A nanobody approaching this site on a DUF86 domain-containing protein from Methanomicrobiales faced a mixed chemical problem. Nonpolar side chains lay among charged and polar ones on the target's helices, with loops alongside, so covering the hydrophobic surface also meant accommodating its polar neighbors. All structures and outcomes here were computed by a prediction model, and real binding may differ.

Target: MKTDKMFTLHIRDETLFLEENTKGLTFEKLDTDRVVQHFVQKSLEIIGEASKKLSDEQKAQCPAISWNSVSGMRDRLTHSYFDINWEIVWNVLQNDIQPLKKCILKIISANGWG

Starting nanobody: QVQLQESGGGLVQAGGSLRLSCAASGTIISINRMGWYRQAPGKEREFVATIITARGTEYADSVKGRFTISRDNAKNTVYLQMNSLKPEDTAVYYCAVLLRLFGDPELGADYWGQGTQVTVSS

Predicted starting complex, target first:
């Protein structure tokens, strides 16, 4: 079984990756560029998978995050319809990644996992 | 800035129904998540419902099965259909915009309307 440390560090790594690699990104490019689409989808999938396995104890350190919403994003990205709503993805990149990263960095600091 | 204008409040007998509307206007921002909150006299404002698109809905436990949130994205208008109203539903109802999709709606919203009074008499 994998540990809370590993899941927390996976979320950290993917939020940092998304933040760095979407600097200056436009909605038009997100909506049309398969390379961008693939790495954004994969990073969100990893974040969603790791968040499902992170314990409630660690999640409680970040009550402002709706962890069910984070997990639900992963499920939608893998659904059989293959119909990703890029407006939703865009909103996550613009408004949700940085608060999630900030929370994850707090969890890491609180546990001395840095 | 986002401006929100609620309408449809009023006085209704217990067991009755009301439909609230809220139109959003202002500068173009991503308005992906809208919701309704309420504040009864002497109480804190509480979450009622949110909607992201036609299918991303969330409800407070106290209104599940009785209230339905819906949205007309072309008009940037959100609706709250309130059925089987009870005296404890009496409150000022506020339309809201939430910028964060992963944010807990019980912690509040980013933009607020001025509110519309709903009064349910027994």
């Amino acid at each position: 079984m994998k540990t809370d440390k590993m899941f927390t560090l996976h979320i950290r790594d993917e939020t940092l990756f998304l933040e760095e690699n979407t600097k200056g990104l436009t909605f038009e490019k997100l909506d049309t560029d398969r390379v961008v689409q693939h790495f954004v989808q994969k990073s969100l999938e990893i974040i969603g998978e790791a968040s499902k396995k992170l314990s409630d104890e660690q999640k409680a350190q970040c009550p402002a995050i709706s962890w069910n919403s984070v997990s639900g994003m992963r499920d939608r990205l893998t659904h059989s319809y293959f119909d990703i709503n890029w407006e939703i993805v865009w909103n996550v990149l613009q408004n949700d990644i940085q608060p999630l990263k900030k929370c994850i960095l707090k969890i890491i600091s609180a546990n001395g996992w840095g | 800035q986002v401006q929100l204008q609620e309408s449809g409040g009023g006085l209704v007998q217990a067991g009755g129904s009301l439909r609230l509307s809220c139109a959003a206007s202002g500068t173009i921002i991503s308005i992906n998540r809208m919701g309704w909150y309420r504040q009864a006299p002497g109480k804190e404002r509480e979450f009622v419902a949110t909607i992201i698109t036609a299918r991303g809905t969330e409800y407070a436990d106290s209104v599940k099965g009785r209230f339905t949130i819906s949205r007309d994205n072309a008009k940037n208008t959100v609706y709250l259909q309130m059925n089987s109203l009870k005296p404890e539903d009496t409150a000022v109802y506020y339309c809201a915009v939430l910028l964060r999709l992963f944010g807990d709606p019980e912690l509040g919203a980013d933009y607020w309307g001025q509110g519309t009074q709903v009064t349910v008499s027994s």

Numbering is sequential along each chain, not by an antibody scheme. Substituted residues belong to the nanobody, and their contact partners to the target.

## Variant 1: position 101

Leu101→Val shortened a CDR3 residue that rested against Asn91 and hydrogen-bonded through its backbone to Asp96. The variant outperformed the starting design in silico and became the running best. Valine kept the bond and packed on Val92, while the nanobody's Ile52 reached Arg76 and Ile88, and its Thr53 bonded to the Asp75 backbone. The compact side chain may have let CDR2 settle closer.

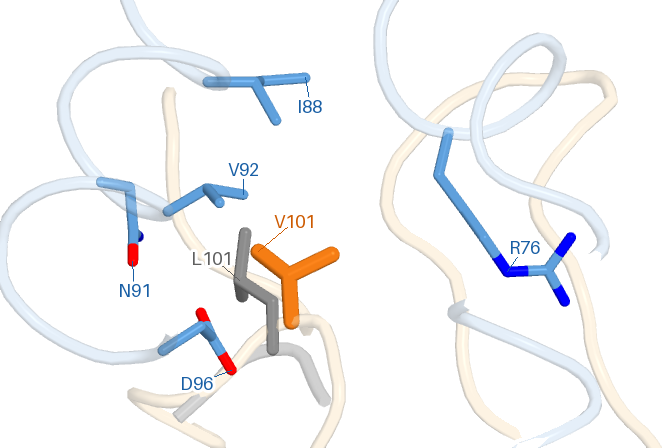
Leu101→Val (old side chain gray, new orange) with target Arg76, Asn91, Val92 and Asp96 (blue). Only one of the repeated predictions is pictured each time, with dashes for its possible hydrogen bonds; some don't hold up in repeat predictions, and the text doesn't count them.

## Variant 2: position 52

Ile52→Val trimmed the CDR2 side chain lying against Arg76 and Ile88. This outperformed the running best in silico and was kept. Valine held both partners; the nanobody's Asn32 gained Ile88 as its Ile31 left Glu87. The smaller branch perhaps fitted more comfortably.

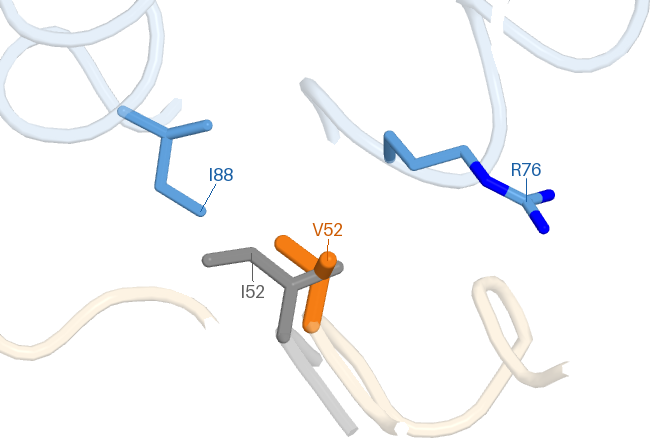
Ile52→Val with target Arg76 and Ile88.

## Variant 3: position 102

Phe102→Leu replaced a CDR3 ring that contacted Ser69, Val70, Met73, Val92 and Asp96, with backbone hydrogen bonds to Ser66 and Asp96. In silico, the variant underperformed. Leucine lost only Val92, but the nanobody's Arg33 approached the like-charged Arg76, which also formed a salt bridge with nanobody Glu58. Reduced packing and repulsion may together have outweighed that bridge.

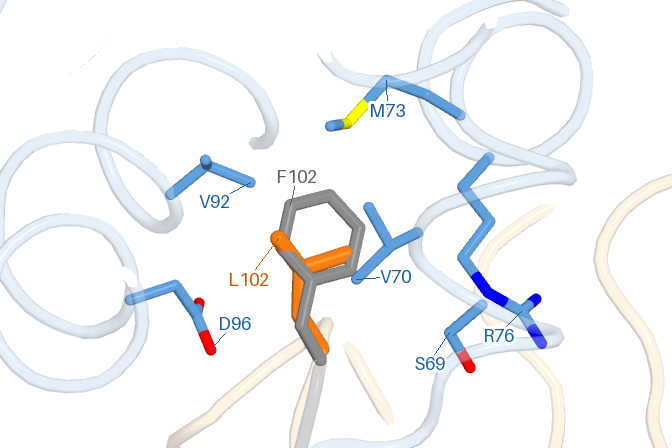
Phe102→Leu with target Val70, Met73, Arg76 and Val92.

## Variant 4: position 52

Val52→Gly removed the side chain touching Arg76 and Ile88. It underperformed severely in silico, and no reliable complex emerged. Although valine had improved on isoleucine, some nonpolar bulk seemed necessary.

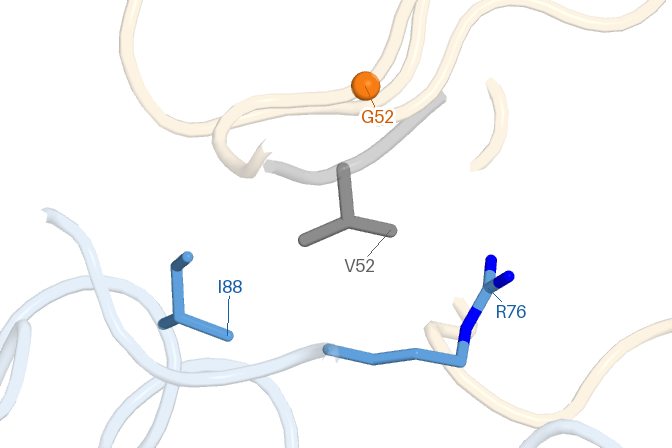
Val52→Gly with target Arg76 and Ile88.

## Variant 5: position 102

Phe102→Gly took away the ring lying among Val70, Met73 and Val92. The result underperformed the running best by a wide margin in silico, with no dependable binding geometry. Glycine presumably left this hydrophobic patch unfilled and loosened the loop.

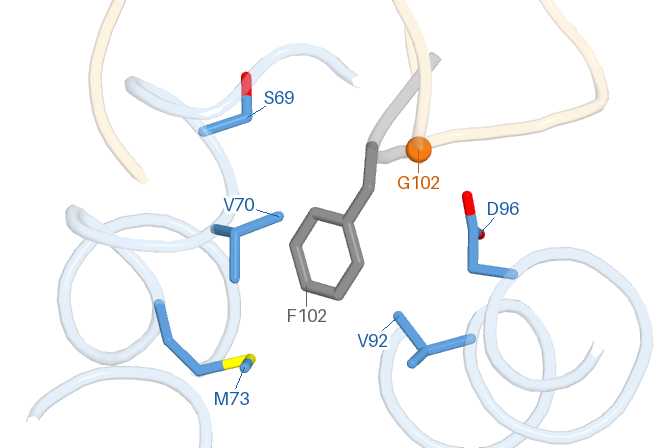
Phe102→Gly, overlaid on the earlier design's pose, with target Val70, Met73 and Val92.

## Variant 6: position 101

Val101→Pro altered a residue that by now touched Arg76 and Val92, its backbone still bonded to Asp96. In silico it underperformed heavily, and the model could not place the nanobody with confidence. Proline lacks an amide hydrogen and restricts the backbone, so it probably disrupted the Asp96 bond.

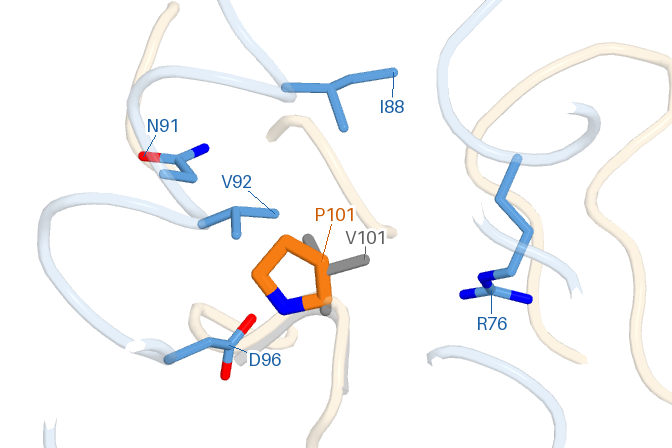
Val101→Pro with target Arg76, Val92 and Asp96.

## Variant 7: position 102

Phe102→Tyr added a hydroxyl to the ring contacting Val70, Met73 and Val92. This variant greatly underperformed in silico. No trustworthy pose was found, suggesting that the patch had no room or no polar partner for the hydroxyl.

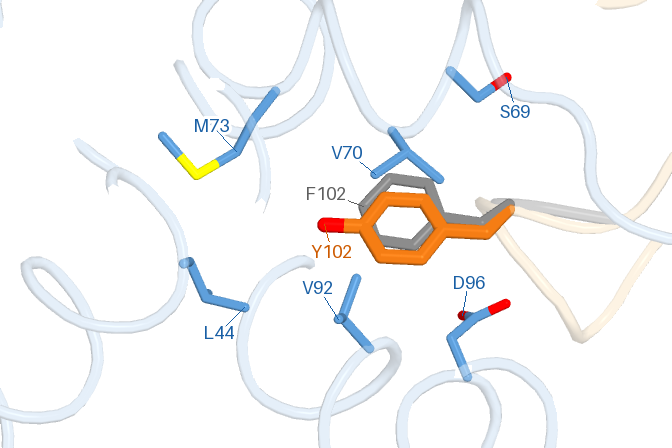
Phe102→Tyr with target Leu44, Val70, Met73 and Val92.

## Variant 8: position 99

Leu99→Phe enlarged a CDR3 residue that only grazed Asn91 and Asn95. Marked underperformance followed in silico. The new residue's backbone bonded to Asn95, and the nanobody's Ile31 engaged Glu87 and Asn91 while its Asn32 lost Ile88. The ring may have displaced CDR1, though the contacts did not explain so large a drop.

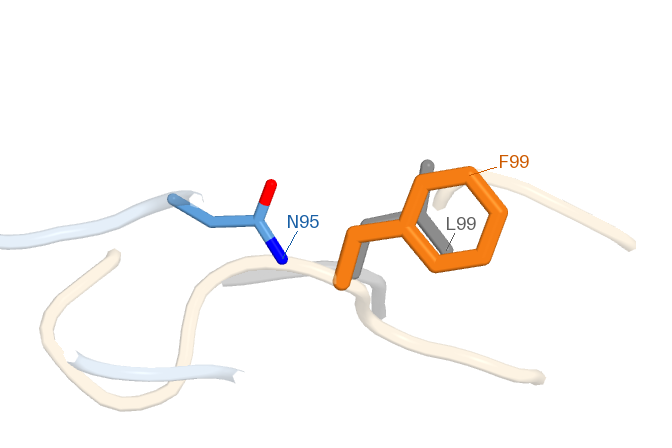
Leu99→Phe with target Asn95.

## Variant 9: position 104

Asp104→Asn neutralized a CDR3 residue that lay against Ala64 and paired with it backbone to backbone. The variant outperformed the running best in silico and replaced it. Asparagine kept those contacts and hydrogen-bonded to the Pro63 backbone, while the nanobody's Arg100 bonded to that of Asn95. An amide can donate to a carbonyl whereas a carboxylate cannot, which likely explained the gain.

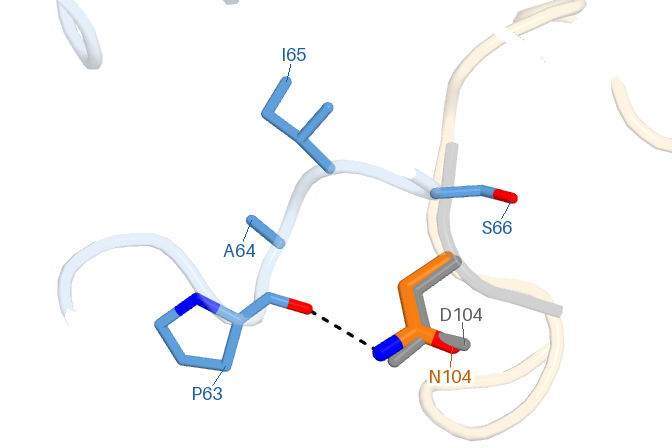
Asp104→Asn with target Pro63, Ala64, Ile65 and Ser66.

## Variant 10: position 102

Phe102→Leu again replaced the ring among Val70, Met73 and Val92, now alongside nanobody Asn104. It performed about level with the running best in silico, and phenylalanine stayed. Val92 was lost as before, but the nanobody's Val101 picked up Ile88 and Asn91, and no new like-charge approach appeared. The cost of leucine apparently depended on its surroundings.

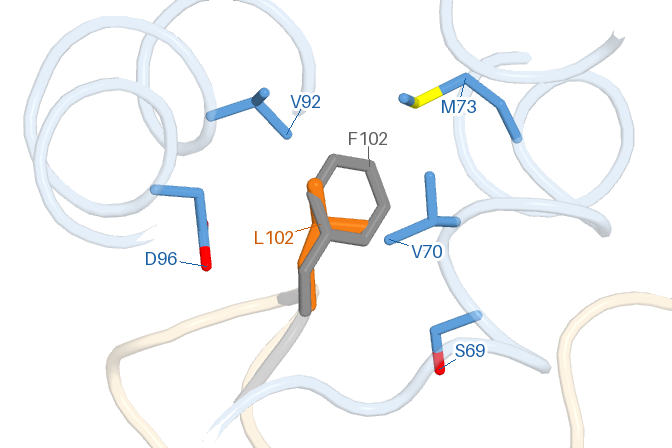
Phe102→Leu with target Ser69, Val70, Met73 and Val92.

## Variant 11: position 104

Asn104→Arg put a long, positive side chain where the amide bonded to Pro63 beside Ala64. In silico, this underperformed substantially. Arginine spread onto Ile65 and Ser66 but gave up Pro63. The nanobody's Thr57 lost its bond to Arg76, and its Glu58 those to Ser66 and Ser69, suggesting that the bulk unsettled CDR2.

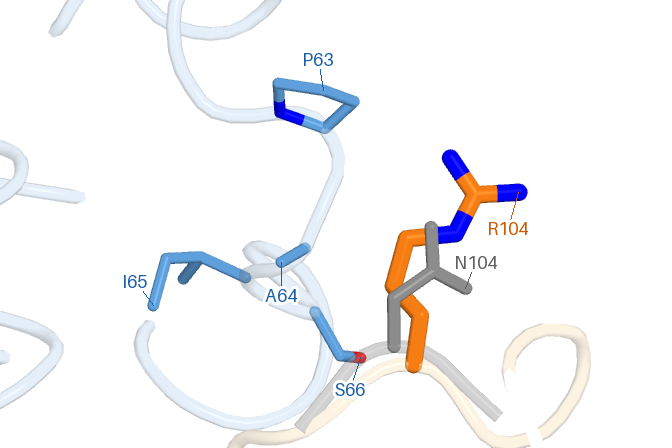
Asn104→Arg with target Pro63, Ala64, Ile65 and Ser66.

## Variant 12: position 33

Arg33→Leu removed a CDR1 charge that merely brushed Ser66 and Ser69. The variant underperformed in silico. Leucine found no lasting partner, and although the nanobody's Ile31 gained contacts, its Asn32 lost Ile88, Glu58 lost Ser69 and Arg100 lost its bond to Asn95. Arginine may have helped organize the neighboring loops.

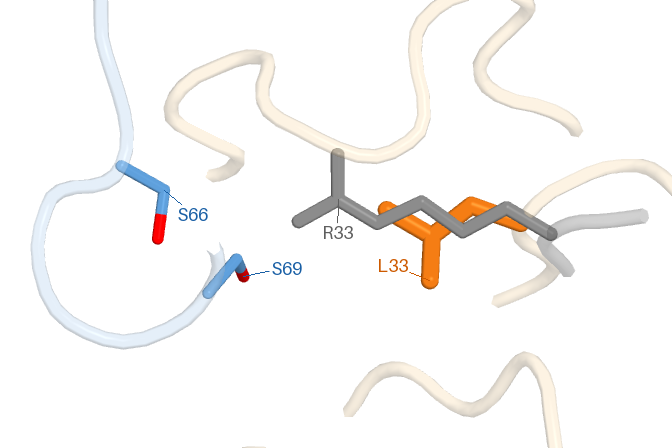
Arg33→Leu with target Ser66 and Ser69.

## Variant 13: position 101

Val101→Gly deleted the side chain resting on Arg76 and Val92. It sharply underperformed the running best in silico. The backbone bonded to Asp96 and Arg76, but the packing vanished, the nanobody's Arg33 neared Arg76, and its Thr57 and Arg100 lost hydrogen bonds. Backbone bonding alone seemed insufficient here.

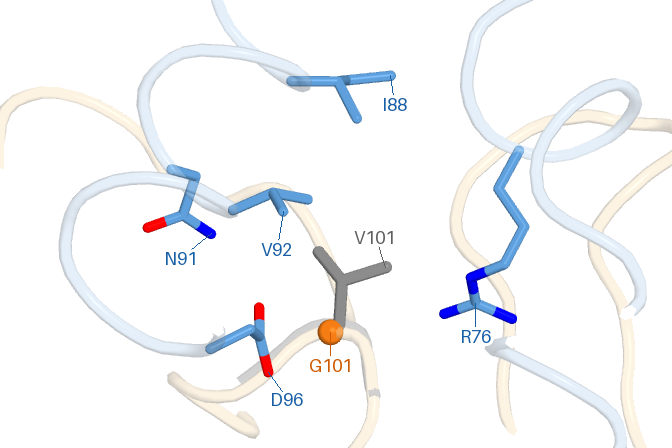
Val101→Gly with target Arg76, Val92 and Asp96.

## Variant 14: position 104

Asn104→Tyr exchanged the residue bonded to Pro63 and Ala64 for an aromatic one. The in silico underperformance was large. Tyrosine lay on Ile65 and Ser66 without either bond, the nanobody shifted, and its Val52, Thr53 and Arg55 lost contacts with Asp75 or Arg76. Like arginine, tyrosine was probably too big for this loop.

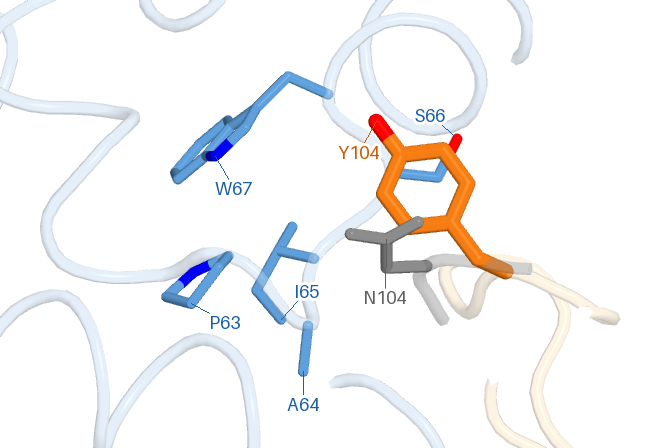
Asn104→Tyr with target Pro63, Ala64, Ile65 and Ser66.

## Variant 15: position 56

Gly56→His added a side chain where CDR2 passed lightly by Asp75 and Arg76. This underperformed the running best in silico. Histidine reached Ser69, but the nanobody's Val52 lost Arg76, and its Thr53 and Arg55 lost Asp75. Glycine's size or flexibility may have allowed the close approach.

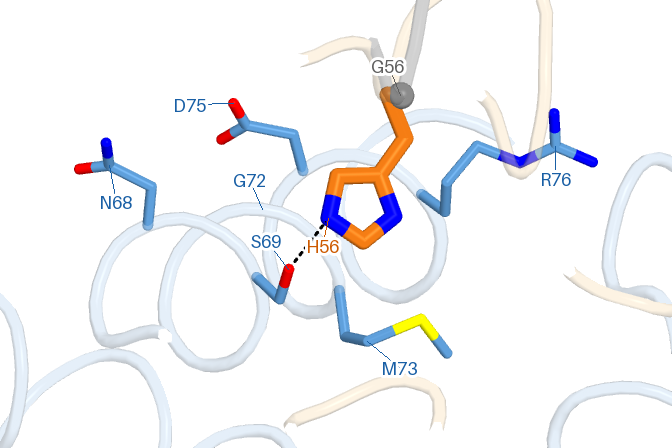
Gly56→His with target Ser69, Asp75 and Arg76.

## Variant 16: position 53

Thr53→Ile removed the CDR2 hydroxyl that hydrogen-bonded to the Asp75 backbone. In silico, the variant underperformed by a wide margin. Isoleucine packed on Ile88 instead, while the nanobody's Arg55 lost Asp75 and its Thr57 lost Arg76. The hydroxyl had probably held the loop in register.

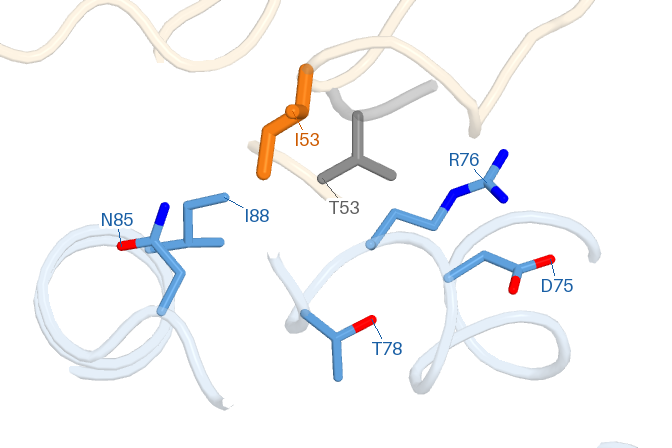
Thr53→Ile with target Asp75, Arg76 and Ile88.

## The resulting design

The overall best was variant 9, carrying Ile52→Val + Leu101→Val + Asp104→Asn. It far outperformed the starting nanobody in silico, with a confidently predicted interface.

Final nanobody: QVQLQESGGGLVQAGGSLRLSCAASGTIISINRMGWYRQAPGKEREFVATIVTARGTEYADSVKGRFTISRDNAKNTVYLQMNSLKPEDTAVYYCAVLLRVFGNPELGADYWGQGTQVTVSS

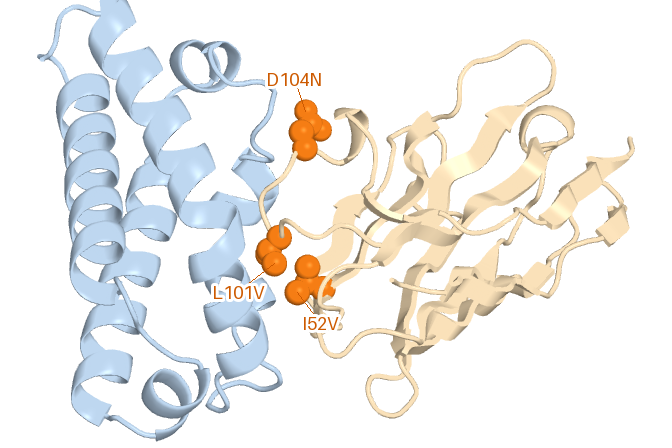
The final complex, with the target pale blue, the nanobody pale orange and the substituted side chains as orange spheres.

The predictions favored a nonpolar core held in place by backbone hydrogen bonds. In CDR3, phenylalanine at 102 covered the target's Val70, Met73 and Val92, with leucine at best an equal. Valine at 101 combined compact packing with a backbone bond to target Asp96, and asparagine at 104 offered a small donor to target Pro63. In CDR2, the model preferred valine at 52 against target Arg76 and Ile88, threonine at 53 for the target's Asp75 backbone, and glycine at 56.

The predictions disfavored glycine at nanobody positions 52, 101 and 102, proline at 101, tyrosine at 102, and added bulk at 56, 99 and 104. They also counted against nonpolar replacements for the nanobody's Thr53 and Arg33, and against new contacts gained at the expense of CDR2's hold on target Asp75 and Arg76.